The target is an EfeO-type cupredoxin-like domain-containing protein from Methylocystis echinoides.

Target sequence: MCDPAAASTTVVIEKFAFSPAEISAPVGARILFLNRDQAPHAVVGENVNGEVFHSQEHIEEDGTYSVELTTPGEIEFHCGVHSAMKGRITVSK

Starting nanobody, numbered sequentially along the chain: EVQLVESGGGVVQPGGSLRLSCVASRIDVSTSFMAWYRQTPGNQRDWLATINDVGSTQYADSVKGRFTVSRDNAKNTVYLQMNSLRPEDTALYYCRDLLRSYWGQGTLVTVSS

Predicted starting complex, target first:
């Protein structure tokens, strides 16, 4: 685990998986999703109150999508196209 | 008119080291996610490393422990230090701004005896 103050991270999408699939980051951190698969993907994140981010369009090969984390708590995320692809972000104050 | 210009490529023996540079203009590397990629003929570009907007780094498994990405914000430059080079590291190396999807033109690294 890196220094909590430096917790912005790149999540690589490759071989129909998120890497890393489990992320801890403070409020204010930015998560960037990078698709290395030829197949398009999407990302949808939800907390206990509902959807908190959604890439909307497919992330094409070499495409990116980024979000800033604004609310502490757990976010479960998955690919909107391939629902078996899952991950989790734990957002700290 | 955004430009990313890579340099520092060359020919090196197996086990050797090189440092690549990527000088950016009209974007600020310190507030972006900057990445290094490489490409061999007939293959797609492979992601190698990212340095994010707070200076944290991530690496592909294939280069972890051998390559180090860093930056000098005053020079608006990103570096890739490549150690313990192998012949399979021979490729055209690219710098990329991940937030805006700009690519450099590439610098060639050849690892051969």
């Amino acid at each position: 685990m890196c220094d909590p103050a430096a917790a912005s991270t790149t999540v690589v999408i490759e071989k129909f998986a998120f890497s890393p699939a489990e992320i801890s980051a403070p409020v204010g951190a930015r998560i960037l999703f990078l698709n290395r698969d030829q197949a398009p993907h999407a990302v949808v994140g939800e907390n206990v109150n509902g959807e908190v981010f959604h890439s909307q369009e497919h992330i094409e090969e070499d495409g990116t999508y980024s979000v800033e984390l604004t609310t502490p708590g757990e976010i479960e995320f998955h690919c909107g196209v391939h629902s078996a692809m899952k991950g989790r972000i734990t957002v700290s104050k | 008119e955004v430009q990313l210009v890579e340099s520092g490529g060359g020919v090196v023996q197996p086990g050797g080291s090189l440092r690549l540079s990527c000088v950016a203009s009209r974007i600020d590397v310190s507030t972006s996610f900057m990445a290094w990629y490489r490409q061999t003929p007939g293959n797609q570009r492979d992601w190698l490393a990212t340095i994010n907007d707070v200076g944290s780094t991530q690496y592909a498994d294939s280069v972890k422990g051998r390559f180090t990405v860093s930056r000098d914000n005053a020079k608006n430059t990103v570096y890739l230090q490549m150690n313990s080079l192998r012949p399979e590291d021979t490729a055209l190396y690219y710098c990329r701004d991940l937030l805006r999807s700009y690519w450099g033109q590439g610098t060639l690294v050849t690892v051969s005896s």

All structures and binding effects described here come from computation, and none was measured in a laboratory.

Q: The nanobody's Phe33, in CDR1, rests against target Arg30 and Leu32, while Ser56 in CDR2 grazes target Ser8. What does F33T+S56G do?

A: Predicted binding is much weaker, and no reliable binding pose emerges. Threonine probably cannot cover the surface that the aromatic ring did, though losing the serine side chain may also matter. The starting design remains the baseline, on which the next round builds.

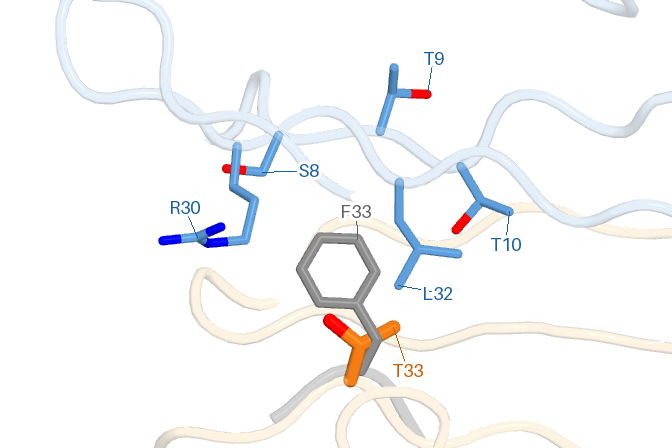
F33T overlaid on the baseline pose near target Arg30 and Leu32, with the old side chain gray, the new one orange and target residues blue. Dashes in these pictures mark polar contacts in a single prediction; the text counts only contacts that most of the models share.

Q: Asp53 in CDR2 forms a hydrogen bond with target Ser8. How does D53R fare?

A: It is predicted to be severely damaging and is dropped. The variant's placement is uncertain, but a long, positive side chain is plausibly a poor substitute for a short, negative hydrogen-bond acceptor.

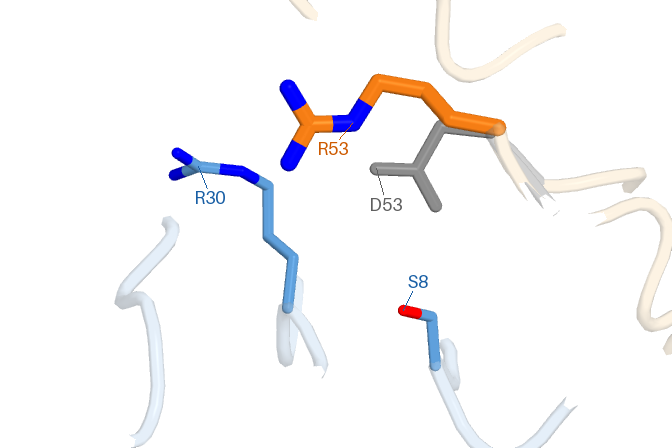
D53R overlaid on the baseline pose, with target Ser8 and Arg30.

Q: D53N+S56T changes both that hydrogen-bonding aspartate and the serine that grazes target Ser8. What happens?

A: Predicted affinity is lower, so the baseline stays. There is no dependable pose to inspect. Asparagine keeps aspartate's shape without its charge, which suggests the charge matters, although the extra methyl group at position 56 could be responsible instead.

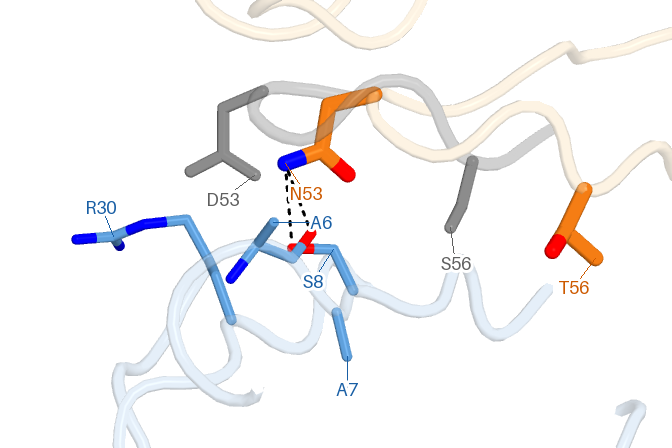
D53N+S56T, with target Ala6, Ser8 and Arg30.

Q: Thr50 in CDR2 brushes target Thr10. Leu98 in CDR3 lies against target Leu32, Leu34 and Thr64, and its backbone hydrogen-bonds to Thr64. What follows from T50A+L98K?

A: This variant is a far poorer predicted binder and is set aside. Its position on the target is unresolved. Placing a charged lysine against two leucines is likely costly, but the effect of trimming Thr50 cannot be separated out.

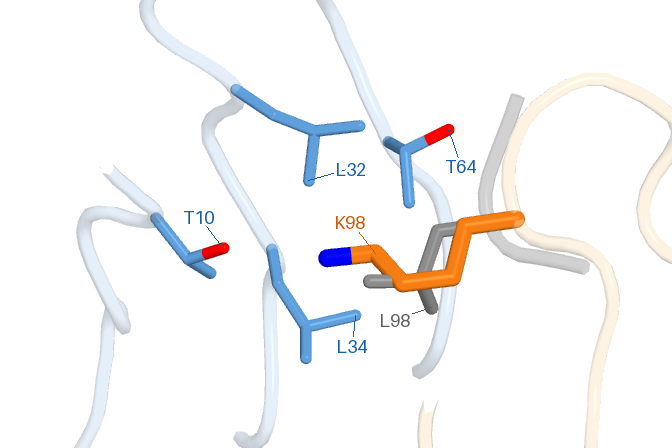
L98K overlaid on the baseline pose, with target Leu32, Leu34 and Thr64.

Q: Val54 in CDR2 sits against target Ser8. What is the effect of V54E?

A: The mutation is predicted to diminish binding and is not kept. No trustworthy pose results. Glutamate's length or charge may be hard to accommodate so close to the start of the target chain.

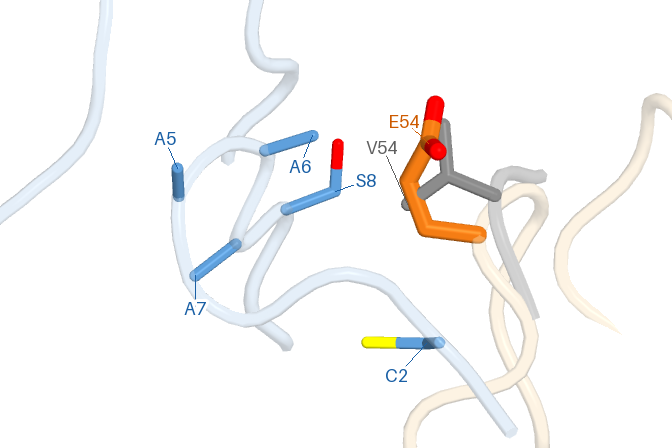
V54E, with target Cys2 and Ala5 through Ser8.

Q: Thr31 in CDR1 has no lasting contact with the target. Asn52 in CDR2 touches target Ser8 and hydrogen-bonds to its backbone. What about T31R+N52T?

A: Predicted binding is stronger, and this becomes the baseline. Arg31 has no lasting contact either, and Thr52 still touches Ser8 but lacks the hydrogen bond. The nanobody's Ser56 now bonds to the Ser8 backbone, and Phe33 also reaches Ser8. The compact threonine may let its neighbours settle closer, though neither mutation can be credited alone.

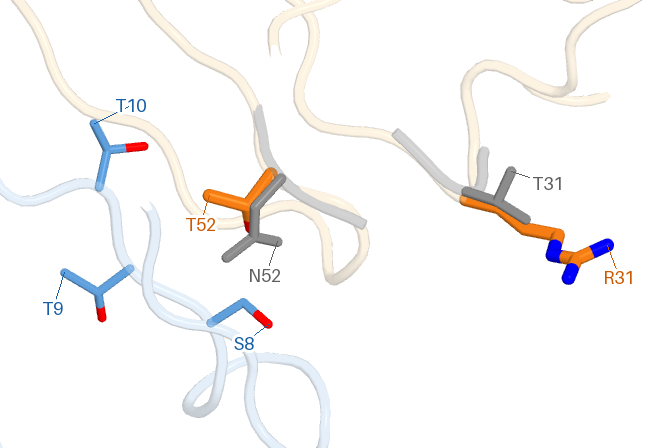
T31R+N52T, with target Ser8, Thr9 and Thr10.

Q: The nanobody's Thr52 and Val54 both lean on target Ser8. How does T52R+V54I compare?

A: Predicted affinity is much lower, leaving the baseline unchanged. The complex cannot be modelled with confidence. Both replacements are larger, so crowding around Ser8 is a reasonable guess.

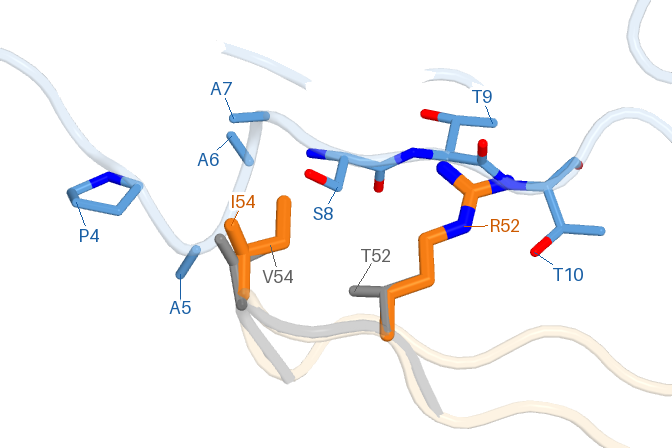
T52R+V54I overlaid on the baseline pose, with target Pro4 through Thr10.

Q: Val54 still contacts target Ser8. What does V54G do?

A: It is predicted to boost binding and is carried forward. Gly54 forms a backbone-to-backbone hydrogen bond with Ala5, in a short target helix, and the nanobody's Phe33 gains contact with target Thr10. With no side chain and more backbone freedom, glycine probably lets CDR2 approach the helix. That would also fit the results for the bulkier glutamate and isoleucine.

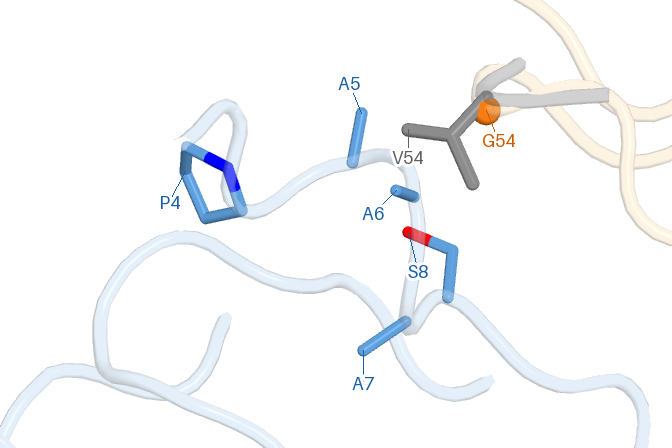
V54G, with target Pro4 through Ser8.

Q: In CDR3, Leu98 now contacts target Leu32 and Thr64, keeping its backbone hydrogen bond, and Leu99 meets target Arg30 and Leu32. What comes of L98F+L99M?

A: The pair is predicted to be highly damaging and is discarded. No convincing pose is found. Both new residues are hydrophobic, so shape is the likelier problem: a broad ring or a long, unbranched chain may fit these target strands less well than leucine.

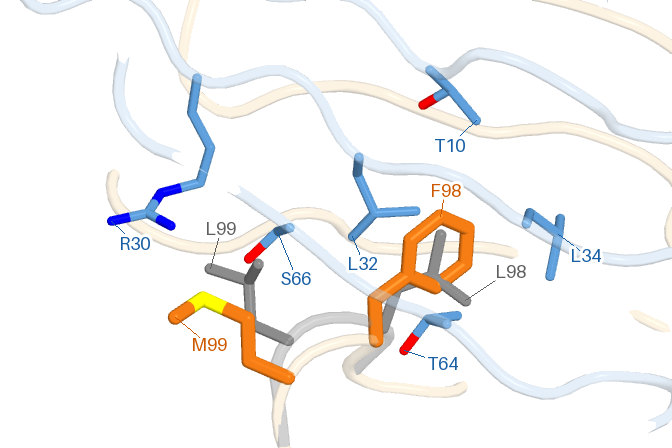
L98F+L99M overlaid on the baseline pose, with target Arg30, Leu32, Leu34 and Thr64.

Q: Leu99 lies against target Arg30 and Leu32, while its CDR3 neighbour Arg100 makes no steady target contact. How does L99I+R100D perform?

A: It is a better predicted binder and takes over as the baseline. Ile99 only skims target Arg30, Leu32, Thr64 and Ser66, and Asp100 has no steady partner. The backbone of the nanobody's Arg31 gains a hydrogen bond to target Arg30, while Phe33 loses contact with target Thr10. These contacts do not clearly explain the gain, although less positive charge might ease the approach to Arg30.

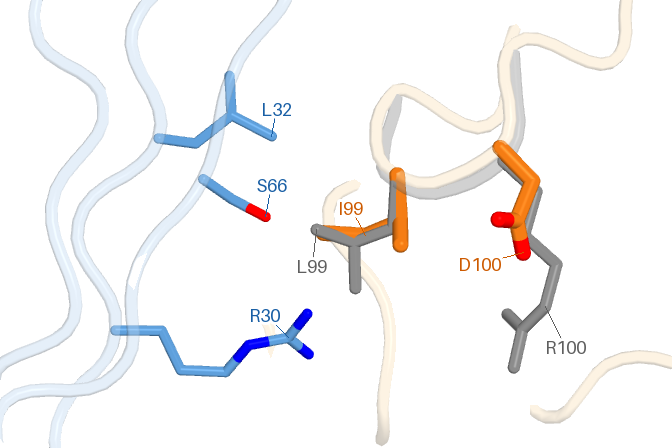
L99I+R100D, with target Arg30, Leu32 and Ser66.

Q: Phe33 now spans target Ser8, Thr9, Arg30 and Leu32, and Ser56 hydrogen-bonds to the Ser8 backbone. What is the result of F33M+S56L?

A: Predicted binding is far weaker, so neither mutation is kept. The variant finds no well-defined pose. Methionine lacks the flat, rigid ring, and leucine lacks a hydroxyl for hydrogen bonding, so either could account for the loss.

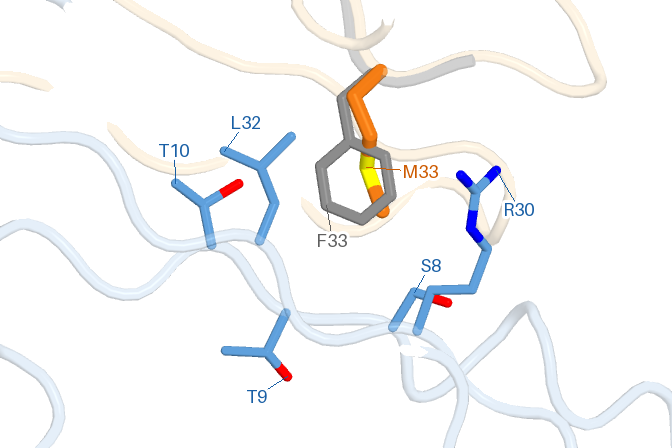
F33M overlaid on the baseline pose, with target Ser8, Thr9, Arg30 and Leu32.

Q: Thr52 touches target Ser8 and Thr9, and Leu98 remains against target Leu32 and Thr64. What happens with T52S+L98F?

A: Predicted affinity is sharply lower, and the baseline holds. The modelled arrangement is too uncertain to read contacts from. Phenylalanine at position 98 has now appeared in two poorer variants, suggesting a bad fit, but the loss of Thr52's methyl group may contribute.

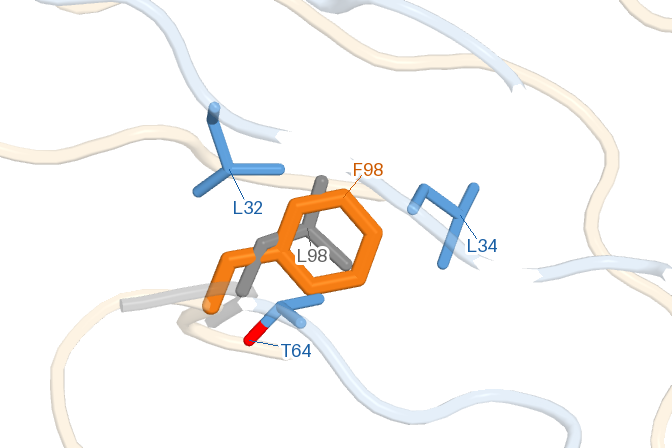
L98F, with target Leu32, Leu34 and Thr64.

Q: Arg96 in CDR3 hydrogen-bonds to the backbone of target Asp62, and Phe33 covers target Ser8, Thr9, Arg30 and Leu32. How does F33L+R96P fare?

A: These mutations are predicted to diminish binding greatly and are rejected. No credible pose remains. Proline cannot donate arginine's hydrogen bond and may distort the base of CDR3, while leucine offers less surface than phenylalanine.

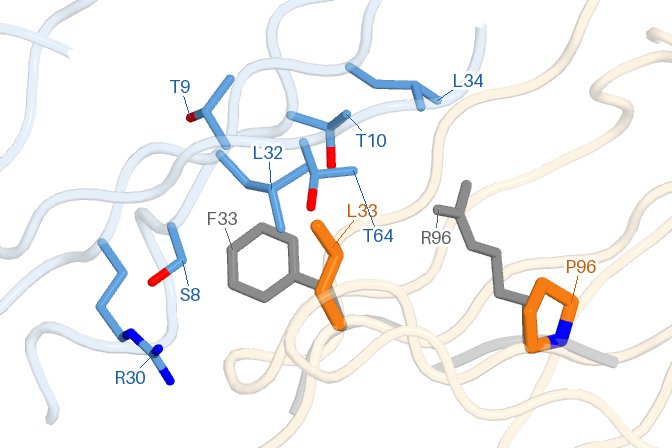
F33L+R96P overlaid on the baseline pose, with target Ser8, Arg30, Leu32 and Thr64.

Q: In CDR1, the Arg31 backbone hydrogen-bonds to target Arg30, beside the patch covered by Phe33. What does R31W+F33A do?

A: The result is a much poorer predicted binder, with no settled pose, and it goes no further. Alanine probably leaves a gap where the ring was. Tryptophan could in principle keep a backbone hydrogen bond, but its bulk may disturb the loop.

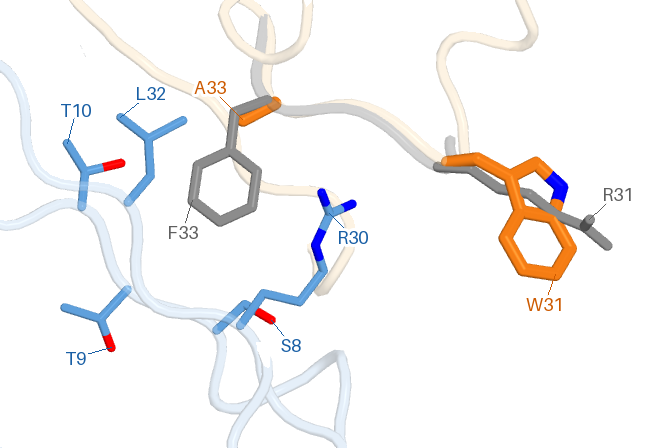
R31W+F33A overlaid on the baseline pose, with target Ser8, Thr9, Arg30 and Leu32.

Q: Val29 in CDR1 has no consistent contact with the target. What is the effect of V29I?

A: It is predicted to be advantageous and joins the baseline. Ile29 also makes no consistent contact, yet the nanobody's Ser56 gains a hydrogen bond to the backbone of target Ala6. The effect is presumably indirect, perhaps because the extra carbon adjusts how the nanobody's loops sit together.

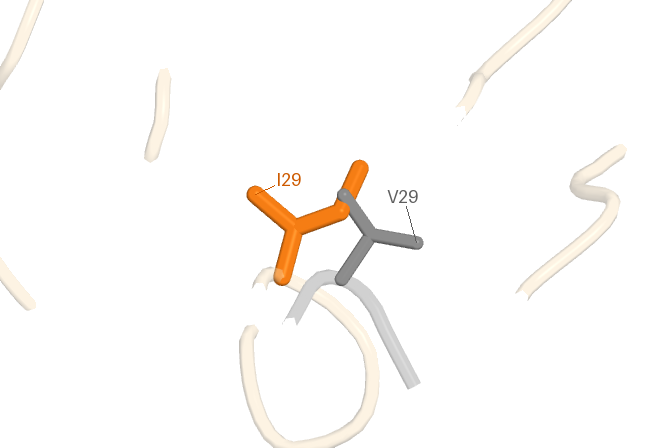
V29I, with no target residue close enough to be drawn.

Q: Phe33 lies against target Ser8, Arg30 and Leu32, and Thr52 against target Ser8 and Thr9. What follows from F33D+T52V?

A: Predicted binding is much weaker, so the baseline is retained. The variant cannot be placed reliably. Aspartate might pair with Arg30 but likely suits the nonpolar Leu32 poorly, and valine keeps threonine's shape while giving up its hydroxyl.

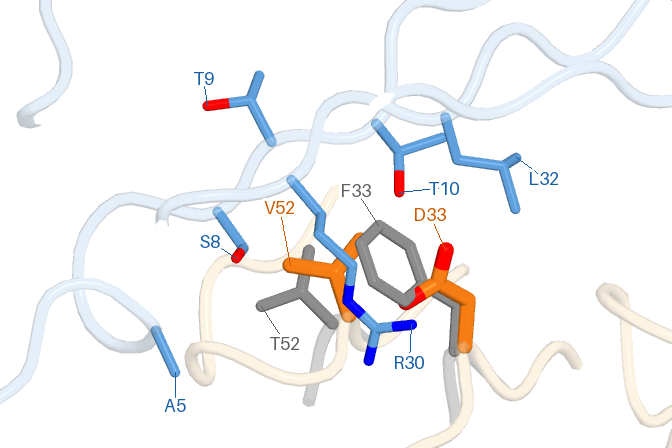
F33D+T52V overlaid on the baseline pose, with target Ser8, Thr9, Arg30 and Leu32.

Q: Arg31 keeps its backbone hydrogen bond to target Arg30, and Phe33 its contacts with target Ser8, Arg30 and Leu32. How does R31H+F33L compare?

A: Predicted affinity is far lower, the pose is again in doubt, and the variant is dropped. Every variant lacking Phe33 has fared much worse, which points to the ring, though each carried a second mutation.

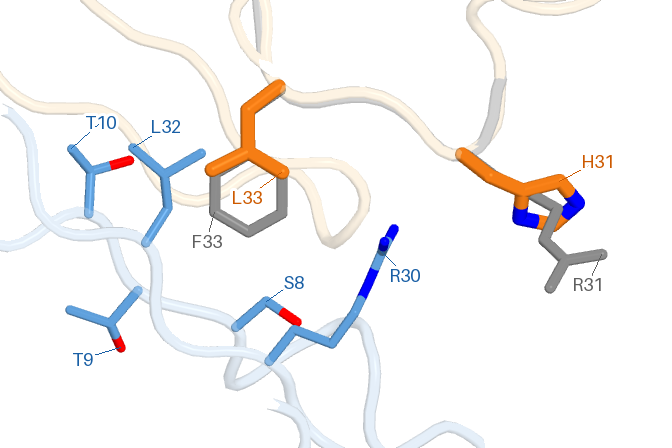
R31H+F33L overlaid on the baseline pose, with target Ser8, Arg30 and Leu32.

The best design overall carries V29I+T31R+N52T+V54G+L99I+R100D. It is a far better predicted binder than the starting nanobody, and its interface is modelled with confidence.

Final sequence: EVQLVESGGGVVQPGGSLRLSCVASRIDISRSFMAWYRQTPGNQRDWLATITDGGSTQYADSVKGRFTVSRDNAKNTVYLQMNSLRPEDTALYYCRDLIDSYWGQGTLVTVSS

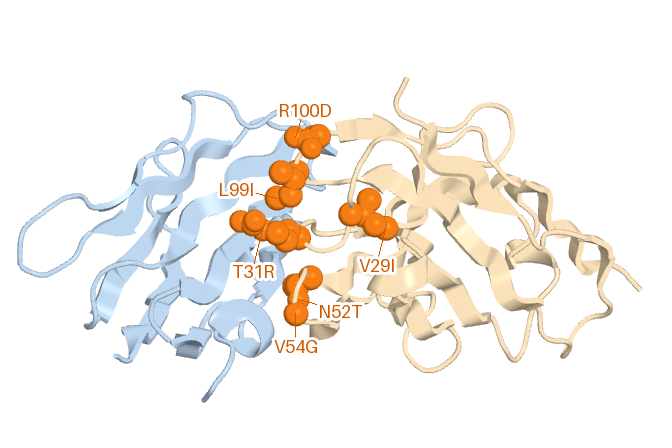
The final complex, with the target pale blue, the nanobody pale orange and side chains that differ from the start as orange spheres.

On the target's strands, the predictions favor hydrophobic side chains of particular shapes: the nanobody's Phe33 over target Ser8, Arg30 and Leu32, and its Leu98 against target Leu32 and Thr64. Framework Trp47 covers target Val12, Leu34 and Arg36, and Tyr37 meets target Asp62, though neither was varied.

Near the start of the target chain, they favor a compact, polar CDR2, with threonine at 52, glycine at 54 and Ser56 bonding to the backbone of target Ala6 and Ser8. In the final model, the nanobody's Asp53 hydrogen-bonds to target Ser8 and forms a salt bridge with Arg30, while its Asp46 pairs with target Arg36. Its Arg96 and Gln58 bond to the backbone of target Asp62 and Ser19, respectively. Isoleucine at 29 appears to help from outside the interface.

The predictions disfavor replacing Phe33, removing the negative charge at 53, adding bulk at 52, 54 or 56, putting lysine or phenylalanine at 98, and putting proline at 96. Most of these warnings come from paired mutations, so the evidence is clearest against arginine at 53 and glutamate at 54, each tested alone.